Scientist: The target is the regulator of nucleoside diphosphate kinase from Pseudomonadota. Its site for our 65-residue, three-helix minibinder is made largely of loops, with parts of helices and strands alongside.

The target sequence is: MKFERYLTQYDAAILGRLAEQMLRVRELKFNAGEELVDLISSSILLPATVTKPDHVSLFSEVTCSKVGSGETFTVVIVSPEDANQTLAQISILSPIGLALIGRKINSTVEVRLPFGQTETIKIIGIEALSTSTAAVPAA

The starting binder is: LSDEQMKGLVDYLIDFLYVQVELARNPEVKEQARRDREFVKAAAKGEISEEERAEIVRIFGRHYA

Modelled complex:
Amino acid sequence: MKFERYLTQYDAAILGRLAEQMLRVRELKFNAGEELVDLISSSILLPATVTKPDHVSLFSEVTCSKVGSGETFTVVIVSPEDANQTLAQISILSPIGLALIGRKINSTVEVRLPFGQTETIKIIGIEALSTSTAAVPAA
Amino acid sequence: LSDEQMKGLVDYLIDFLYVQVELARNPEVKEQARRDREFVKAAAKGEISEEERAEIVRIFGRHYA
């Protein structure tokens, strides 16, 4: 495994519980639980208090460009429970979610599409989605 | 998409949407996933028409990005 993913302990715990749920759901031809297990096991787990804001985490707002067209799009990668496509809140179990989690800004990432192709995208922006107040008066 | 690629997409969507129906918390999201999954399953029972192929691609796009 040569490309690096960094997972916060919070994200790794969510992904691990999700993988267990997925492996119990039923026999699936496309079982994201197996992919999650592989992803977690090949990732660098950050220490408990450490974050890397230049790496994709759950609930980050991620801006990408499609390498071929230059077209940009923005998504928030969330747990499946929080998925809401009308708000661009895309499940971690989607092809884009699995490709992006833990990856570094400015990386070129291959998204594995279900029909046997890959799409190449570049991560061009990451903003942590939090309870932050976006505007704070200058003090 | 080729016929083989469309079969792969259909198989993927049936499983992905099942999981989304089971796990999503928002009831409108669950219901959309349920309707999408039923459409894909129904289309897959026979030969998939061009109109159905286009809708399956739109369903995938809804959940891809």
């Amino acid at each position: 495994m040569k490309f690096e993913r960094y997972l916060t302990q919070y994200d790794a715990a969510i992904l691990g519980r999700l993988a267990e749920q997925m492996l119990r759901v039923r026999e699936l031809k496309f079982n994201a639980g197996e992919e999650l297990v592989d992803l977690i096991s090949s990732s660098i787990l950050l220490p408990a208090t450490v974050t890397k804001p230049d790496h994709v985490s759950l609930f980050s707002e991620v801006t990408c460009s499609k390498v071929g067209s230059g077209e940009t799009f923005t998504v928030v990668i969330v747990s499946p429970e929080d998925a809401n496509q009308t708000l661009a809140q895309i499940s971690i179990l989607s092809p884009i979610g699995l490709a992006l989690i833990g990856r570094k800004i400015n990386s070129t990432v291959e998204v594995r599409l279900p029909f046997g192709q890959t799409e190449t995208i570049k991560i061009i922006g990451i903003e942590a989605l939090s309870t932050s107040t976006a505007a704070v008066p200058a003090a | 998409l080729s016929d083989e690629q469309m079969k792969g997409l259909v198989d993927y969507l049936i499983d992905f949407l099942y999981v989304q129906v089971e796990l999503a918390r928002n009831p409108e999201v669950k219901e959309q996933a349920r309707r999408d999954r039923e459409f894909v399953k129904a289309a897959a029972k026979g030969e998939i028409s061009e109109e159905e192929r286009a809708e399956i691609v739109r369903i995938f796009g809804r959940h891809y990005a």

Colleague: Every structure and binding effect we discuss comes from prediction, and none is measured.

Scientist: The first candidate is p.His63Tyr, in helix 3, where the binder's histidine hydrogen-bonds to target Gln85. What happens?

Colleague: It ranks higher and becomes the parent sequence, the design on which further mutations are made and against which they are judged. Tyr63 rests against Gln85 without that hydrogen bond, so a broader packing surface may be worth more here.

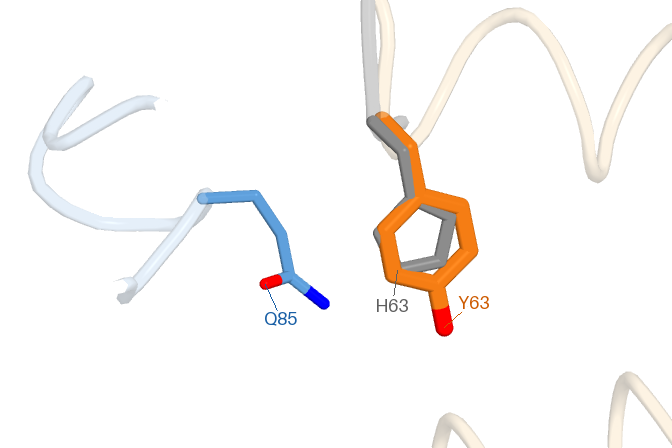
The mutation p.His63Tyr beside target Gln85, with the old side chain gray, the new one orange and the target blue. These views use one predicted model apiece and draw its polar contacts as dashes; the text goes by what most predictions agree on, which may be fewer bonds.

Scientist: What about p.Gln20Arg with p.Tyr63Pro? Gln20, in helix 1, only grazes target Ala83, Gln85 and Ser91, while Tyr63 lies against Gln85.

Colleague: Computed binding drops sharply, and the parent sequence stays. The model finds no reliable placement for the binder, so there are no new contacts to read. Proline lacks the backbone hydrogen that a helix uses, and arginine may be too long for position 20. Either could be responsible.

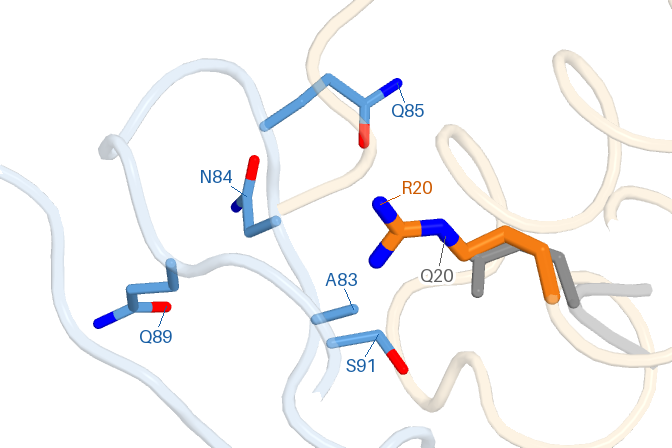
The mutation p.Gln20Arg, laid onto the parent's pose, near target Ala83, Gln85 and Ser91.

Scientist: Next, p.Gln5Ile comes with p.Tyr64His. Gln5, in helix 1, touches target Phe115 and hydrogen-bonds to its backbone. Tyr64, in helix 3, contacts target Pro95, Val111, Leu113 and Glu119, hydrogen-bonding to the last.

Colleague: This candidate ranks far lower and is dropped, with no trustworthy pose. Isoleucine's side chain cannot hydrogen-bond, and histidine is shorter and more polar than tyrosine. Both losses could matter, but their effects can't be separated.

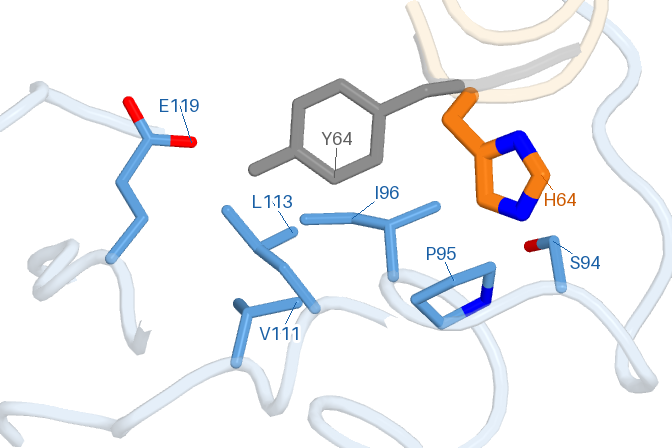
The mutation p.Tyr64His, laid onto the parent's pose, among target Pro95, Val111, Leu113 and Glu119.

Scientist: In helix 1, Tyr18 leans on target Val25. How does p.Tyr18Phe fare?

Colleague: Computed binding is essentially unchanged, so tyrosine stays. Phe18 only brushes target Val25 and Leu28, which suggests that neither the hydroxyl nor close packing at this spot contributes much.

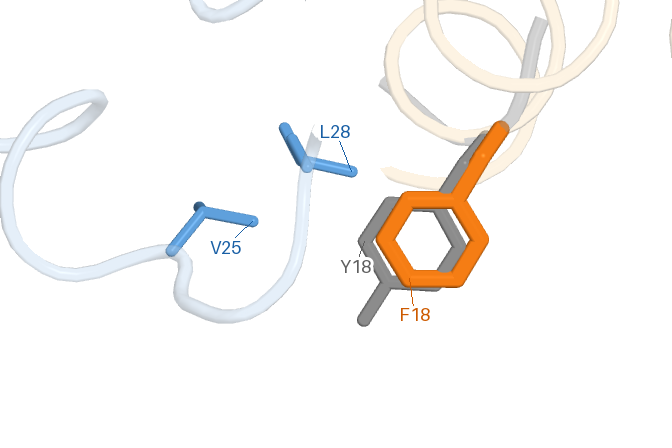
The mutation p.Tyr18Phe beside target Val25 and Leu28.

Scientist: And the same exchange in helix 3, p.Tyr64Phe? That tyrosine lies against target Pro95, Val111 and Leu113 and hydrogen-bonds to Glu119.

Colleague: It is predicted to bind worse and isn't kept. Phe64 sits against target Ser94 and Pro95, giving up Val111, Leu113 and Glu119. In this parent sequence, the hydroxyl's bond to the glutamate may hold the ring over the hydrophobic patch.

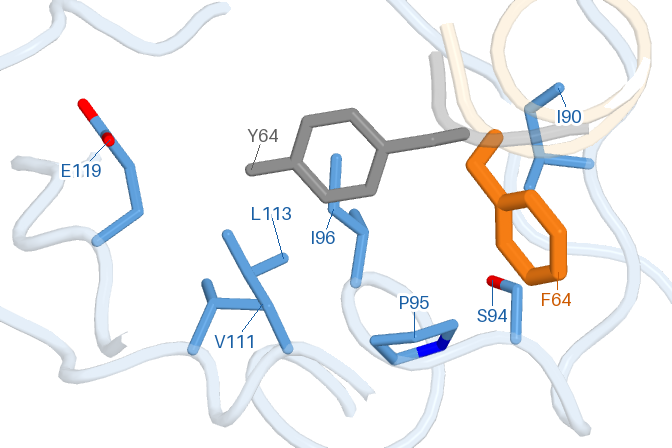
The mutation p.Tyr64Phe with target Ser94, Pro95, Val111, Leu113 and Glu119.

Scientist: Take p.Leu9Phe with p.Asp15Glu, both in helix 1. Leu9 contacts target Phe115. Asp15 touches target Leu28 and hydrogen-bonds to the backbone of Lys29 and Phe30.

Colleague: The pair ranks lower and is set aside. Phe9 shifts to target Pro114, while Glu15 loses the backbone bonds and merely skims Met22 and Asn31 through Gly33. Binder Tyr12 and Phe60 also lose contacts, though other helix 1 residues gain some. Glutamate's extra carbon may carry its carboxylate past the backbone groups that aspartate reaches, but the bulkier Phe9 could also be shifting the helix.

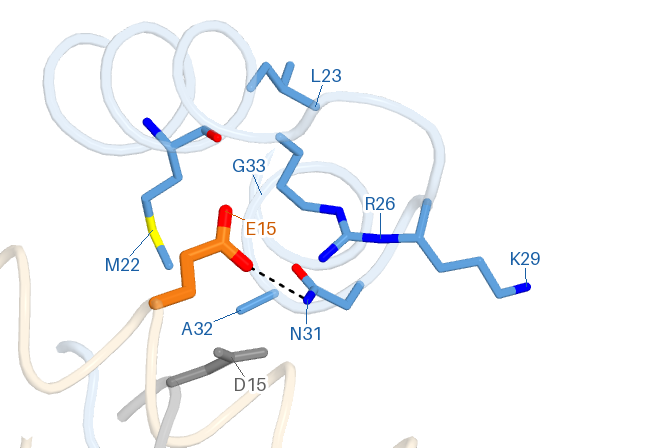
The mutation p.Asp15Glu near target Met22, Lys29, Asn31, Ala32 and Gly33.

Scientist: How about p.Gln5Tyr with p.Phe16Tyr? Gln5 has its packing and hydrogen bond at target Phe115, and Phe16, also in helix 1, rests on target Leu93 and Ser94.

Colleague: The ranking is about level, and neither is carried forward. Tyr5 still touches Phe115, without the hydrogen bond, and Tyr16 keeps both partners. Binder Ala65 gains a contact while Leu1 and Arg62 lose theirs. Preserved packing at both mutated positions probably explains the tolerance.

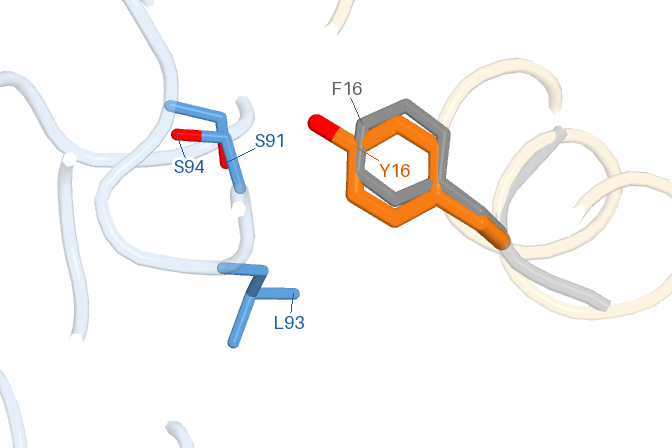
The mutation p.Phe16Tyr beside target Ser91, Leu93 and Ser94.

Scientist: Another candidate combines p.Leu23Met and p.Asn26Tyr. Leu23, in helix 1, meets target Pro80, and Asn26, in the following loop, hardly reaches target Glu81 and Asn84.

Colleague: By the model, it is about as likely to bind as the parent sequence, which stays. Met23 reaches target Leu18 and Gln21 as well as Pro80, and Tyr26 lies against Asp82 and Asn84. Elsewhere, binder Asp15 and Tyr18 gain contacts while Tyr12 and Arg62 lose some. The added packing brings no clear benefit, and the contacts don't say why.

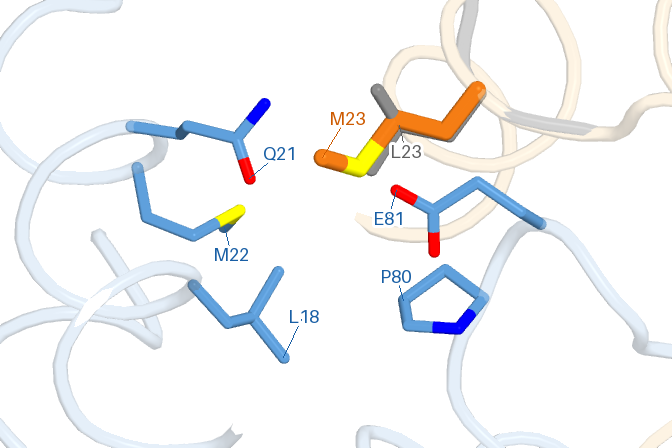
The mutation p.Leu23Met among target Leu18, Gln21 and Pro80.

Scientist: In helix 2, Val29 sits against target Ala83 and Asn84. What does p.Val29Trp do?

Colleague: Computed binding goes down, so valine stays. Trp29 hydrogen-bonds to Asn84 and contacts Asn84 and Gln85, but it leaves Ala83, and binder Tyr63 loses its hold on Gln85. The large ring may be displacing a useful neighbor.

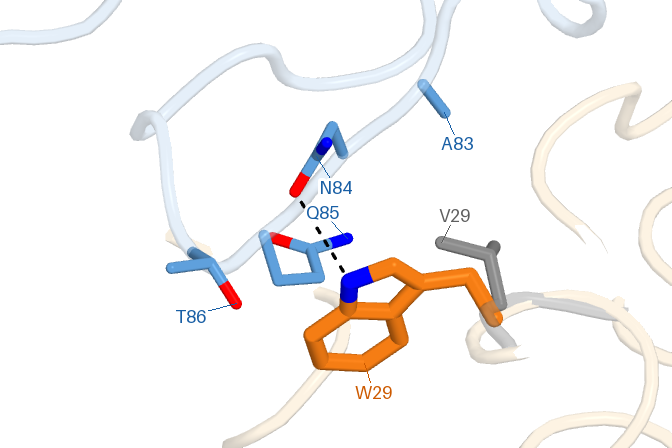
The mutation p.Val29Trp beside target Ala83, Asn84 and Gln85.

Scientist: Now p.Leu23Met appears with p.Leu1Met. Leu23 touches target Pro80, and Leu1, at the binder's amino terminus, touches target Phe115.

Colleague: This one is predicted to bind better, and both mutations enter the parent sequence. Met1 keeps Phe115, while Met23 spans target Leu18 and Pro80. A longer, flexible hydrophobic chain plausibly suits that gap. Still, Met23 brings no net gain when paired with Tyr26, and neither methionine is tried alone, so the credit belongs to the pair.

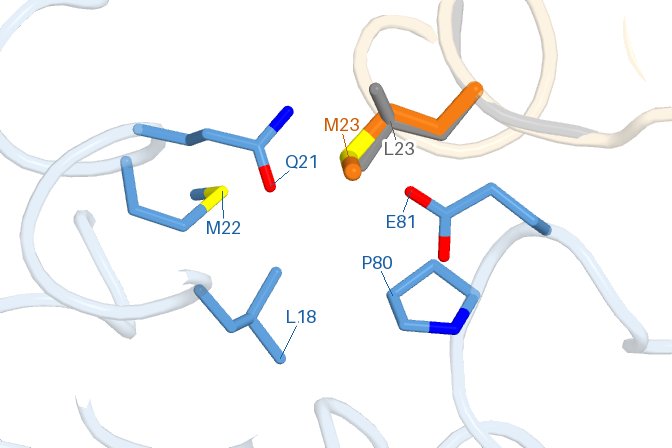
The mutation p.Leu23Met with target Leu18, Met22 and Pro80.

Scientist: What follows from p.Phe16Glu, where the ring lies on target Leu93 and Ser94?

Colleague: The candidate ranks lower and is discarded. Glu16 makes only glancing contact with Leu93. Binder Leu9 also loses target Phe115, and binder Phe60 loses target Pro95. A carboxylate is costly to bury against leucine, and removing the ring seems to loosen the surrounding packing.

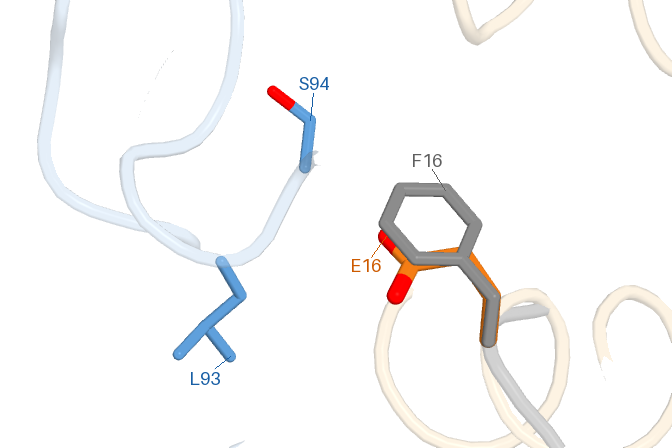
The mutation p.Phe16Glu beside target Leu93 and Ser94.

Scientist: Then p.Phe16Asn replaces that ring on Leu93 and Ser94, together with p.Arg25Leu. Arg25, in the loop after helix 1, forms a salt bridge with target Asp82 and lies against Glu81, their backbones hydrogen-bonded.

Colleague: By the model, it is far less likely to bind, and it isn't kept. No dependable complex emerges. Asparagine is a small, polar substitute for the ring, and leucine cannot form a salt bridge, so two anchors may be failing together. Each mutation's share is unknown.

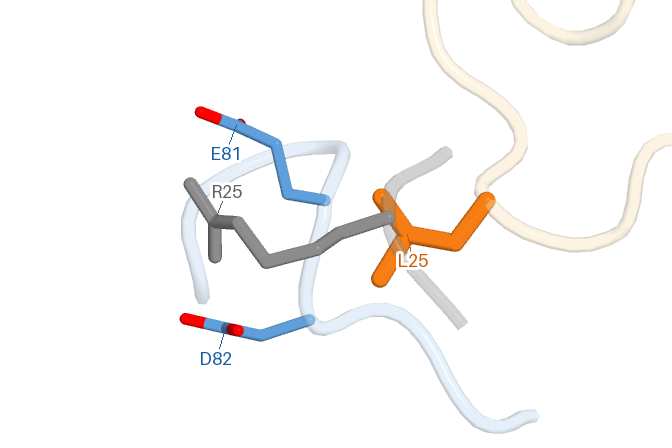
The mutation p.Arg25Leu, laid onto the parent's pose, beside target Glu81 and Asp82.

Scientist: Arg62, in helix 3, leans against target Gln85. What about p.Arg62Lys?

Colleague: Predicted binding holds steady, and arginine remains. Lys62 makes the same contact, so either long, positively charged side chain appears adequate.

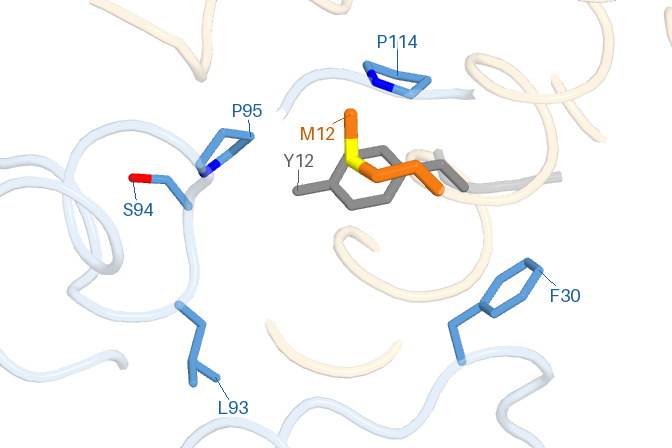
The mutation p.Arg62Lys beside target Gln85.

Scientist: And p.Tyr12Met?

Colleague: Tyr12, in helix 1, contacts target Phe30, Pro95 and Pro114. That candidate precedes p.Arg62Lys and shares its parent sequence. It is predicted to bind worse and is dropped. Met12 retains only Pro114, which binder Leu9 now touches too. The broad ring probably bridges separate stretches of the target in a way that a slender chain cannot.

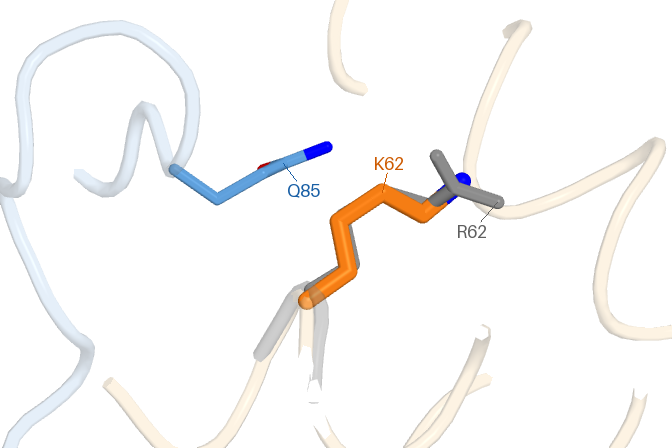
The mutation p.Arg62Lys beside target Gln85.

Scientist: How does p.Gln20Trp do? The glutamine sits just within reach of target Ala83, Gln85 and Ser91.

Colleague: It ranks far lower, so Gln20 stays. The binder can no longer be placed with confidence. Since this mutation comes alone, position 20 probably has little room for bulk, which would also fit the candidate carrying Arg20. Light contact need not mean free space.

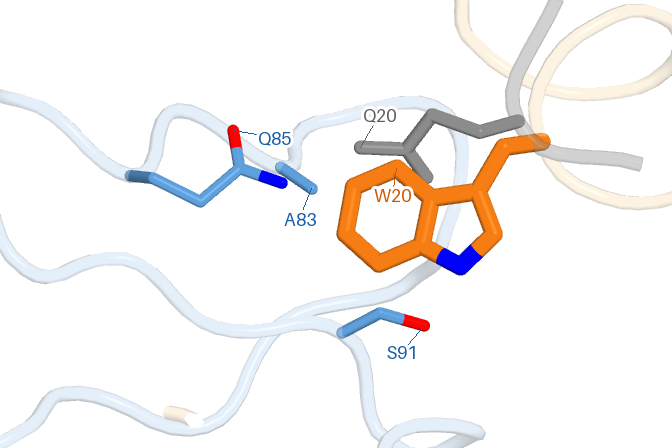
The mutation p.Gln20Trp, laid onto the parent's pose, near target Ala83, Gln85 and Ser91.

Scientist: Back in helix 3, Tyr63 rests on target Gln85. What happens with p.Tyr63Arg?

Colleague: Computed binding goes up, and Arg63 joins the parent sequence. It keeps the packing and adds a hydrogen bond from its own backbone to Gln85. Binder Ala65 gains a backbone-to-backbone bond with target Ile96, while binder Arg62 leaves Gln85 and Tyr64 eases off target Pro95 and Ile96. The binder's tail seems to resettle, trading some packing for backbone bonds.

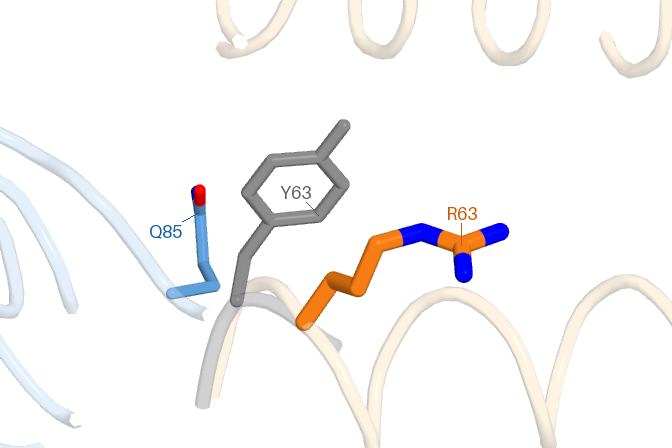
The mutation p.Tyr63Arg beside target Gln85.

Scientist: Consider p.Gly8Gln with p.Tyr18Gln, in helix 1. Gly8 scarcely meets target Phe30 and Pro114, and Tyr18 now only brushes target Val25 and Leu28.

Colleague: The model makes this candidate less likely to bind, and neither mutation is kept. Gln8 contacts target Phe115, and Gln18 grazes Leu28. Binder Arg62 and Tyr64 regain some packing, but Val29 loses target Ala83, and the backbone bonds of Arg63 and Ala65 disappear. Those distant changes suggest a shift of the whole binder, which either mutation could cause.

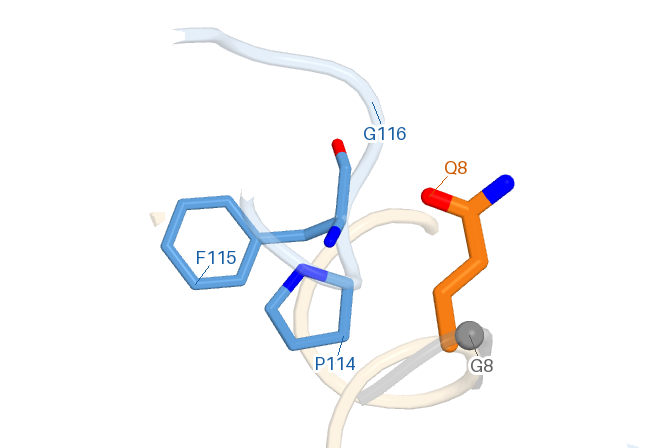
The mutation p.Gly8Gln near target Pro114, Phe115 and Gly116.

Scientist: What about p.Arg63Gln, given arginine's packing and backbone bond at target Gln85?

Colleague: It ranks lower, leaving Arg63 in place. Gln63 hydrogen-bonds to Gln85 without packing against it, and binder Ala65 loses its bond to target Ile96. Binder Tyr64 engages target Val111, Leu113 and Glu119 again, apparently without making up the loss. As with histidine, a hydrogen bond alone seems less useful than lying along Gln85.

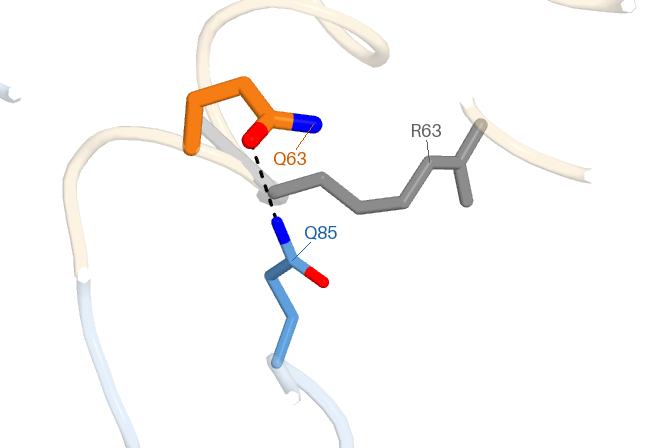
The mutation p.Arg63Gln beside target Gln85.

Scientist: And p.Tyr64Arg? In this parent sequence, Tyr64 only skims target Gln85, Ser94 and Pro95.

Colleague: Computed binding falls, so tyrosine stays. Arg64 forms a salt bridge with target Glu119 and contacts Ile96 and Leu113, but it comes close to the target's positively charged Lys66. The backbone bonds of binder Arg63 and Ala65 are lost too. Repulsion and those losses probably outweigh the salt bridge.

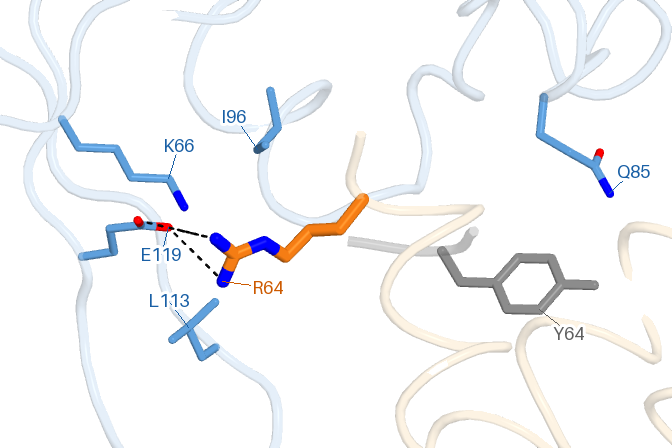
The mutation p.Tyr64Arg among target Lys66, Ile96, Leu113 and Glu119.

Scientist: Which design comes out best overall?

Colleague: The one carrying p.Leu1Met, p.Leu23Met and p.His63Arg. It ranks far higher than the start, and its interface is predicted with confidence.

Its sequence is: MSDEQMKGLVDYLIDFLYVQVEMARNPEVKEQARRDREFVKAAAKGEISEEERAEIVRIFGRRYA

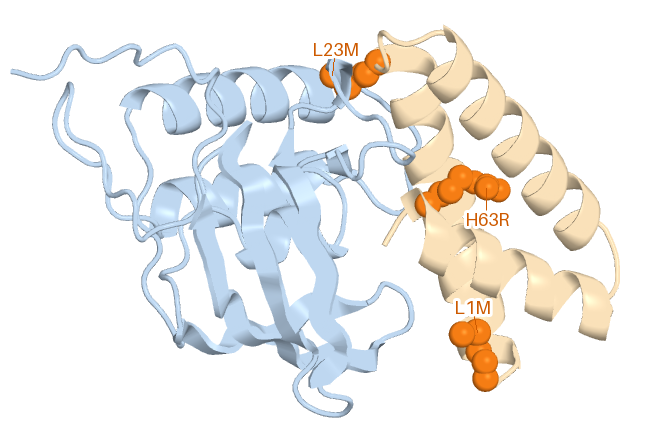
The final complex, with the target pale blue, the binder pale orange and the side chains that differ from the start as orange spheres.

Scientist: So what does this target want from a binder?

Colleague: The predictions favor a largely hydrophobic face on helix 1. Aromatic rings suit binder position 12, bridging target Phe30, Pro95 and Pro114, and position 16, over Leu93 and Ser94. Binder Met1, Gln5, Leu9 and Phe60 gather around target Phe115, while Met23 reaches target Leu18 and Pro80, with the methionines favored as a pair.

The favored design also keeps binder Asp15 bonded to the backbone of target Lys29 and Phe30, and salt bridges from binder Asp11 to target Lys29 and binder Arg25 to target Asp82, though none is tested alone. At the tail, the predictions prefer arginine at 63, with backbone bonds to target Gln85 and Ile96, and tyrosine at 64.

They disfavor bulk at binder positions 20 and 29, loss of the ring at 12, negative charge at 16, positive charge at 64 and possibly proline in helix 3. New contacts tend not to help computed binding when they displace the ones already holding the binder in place.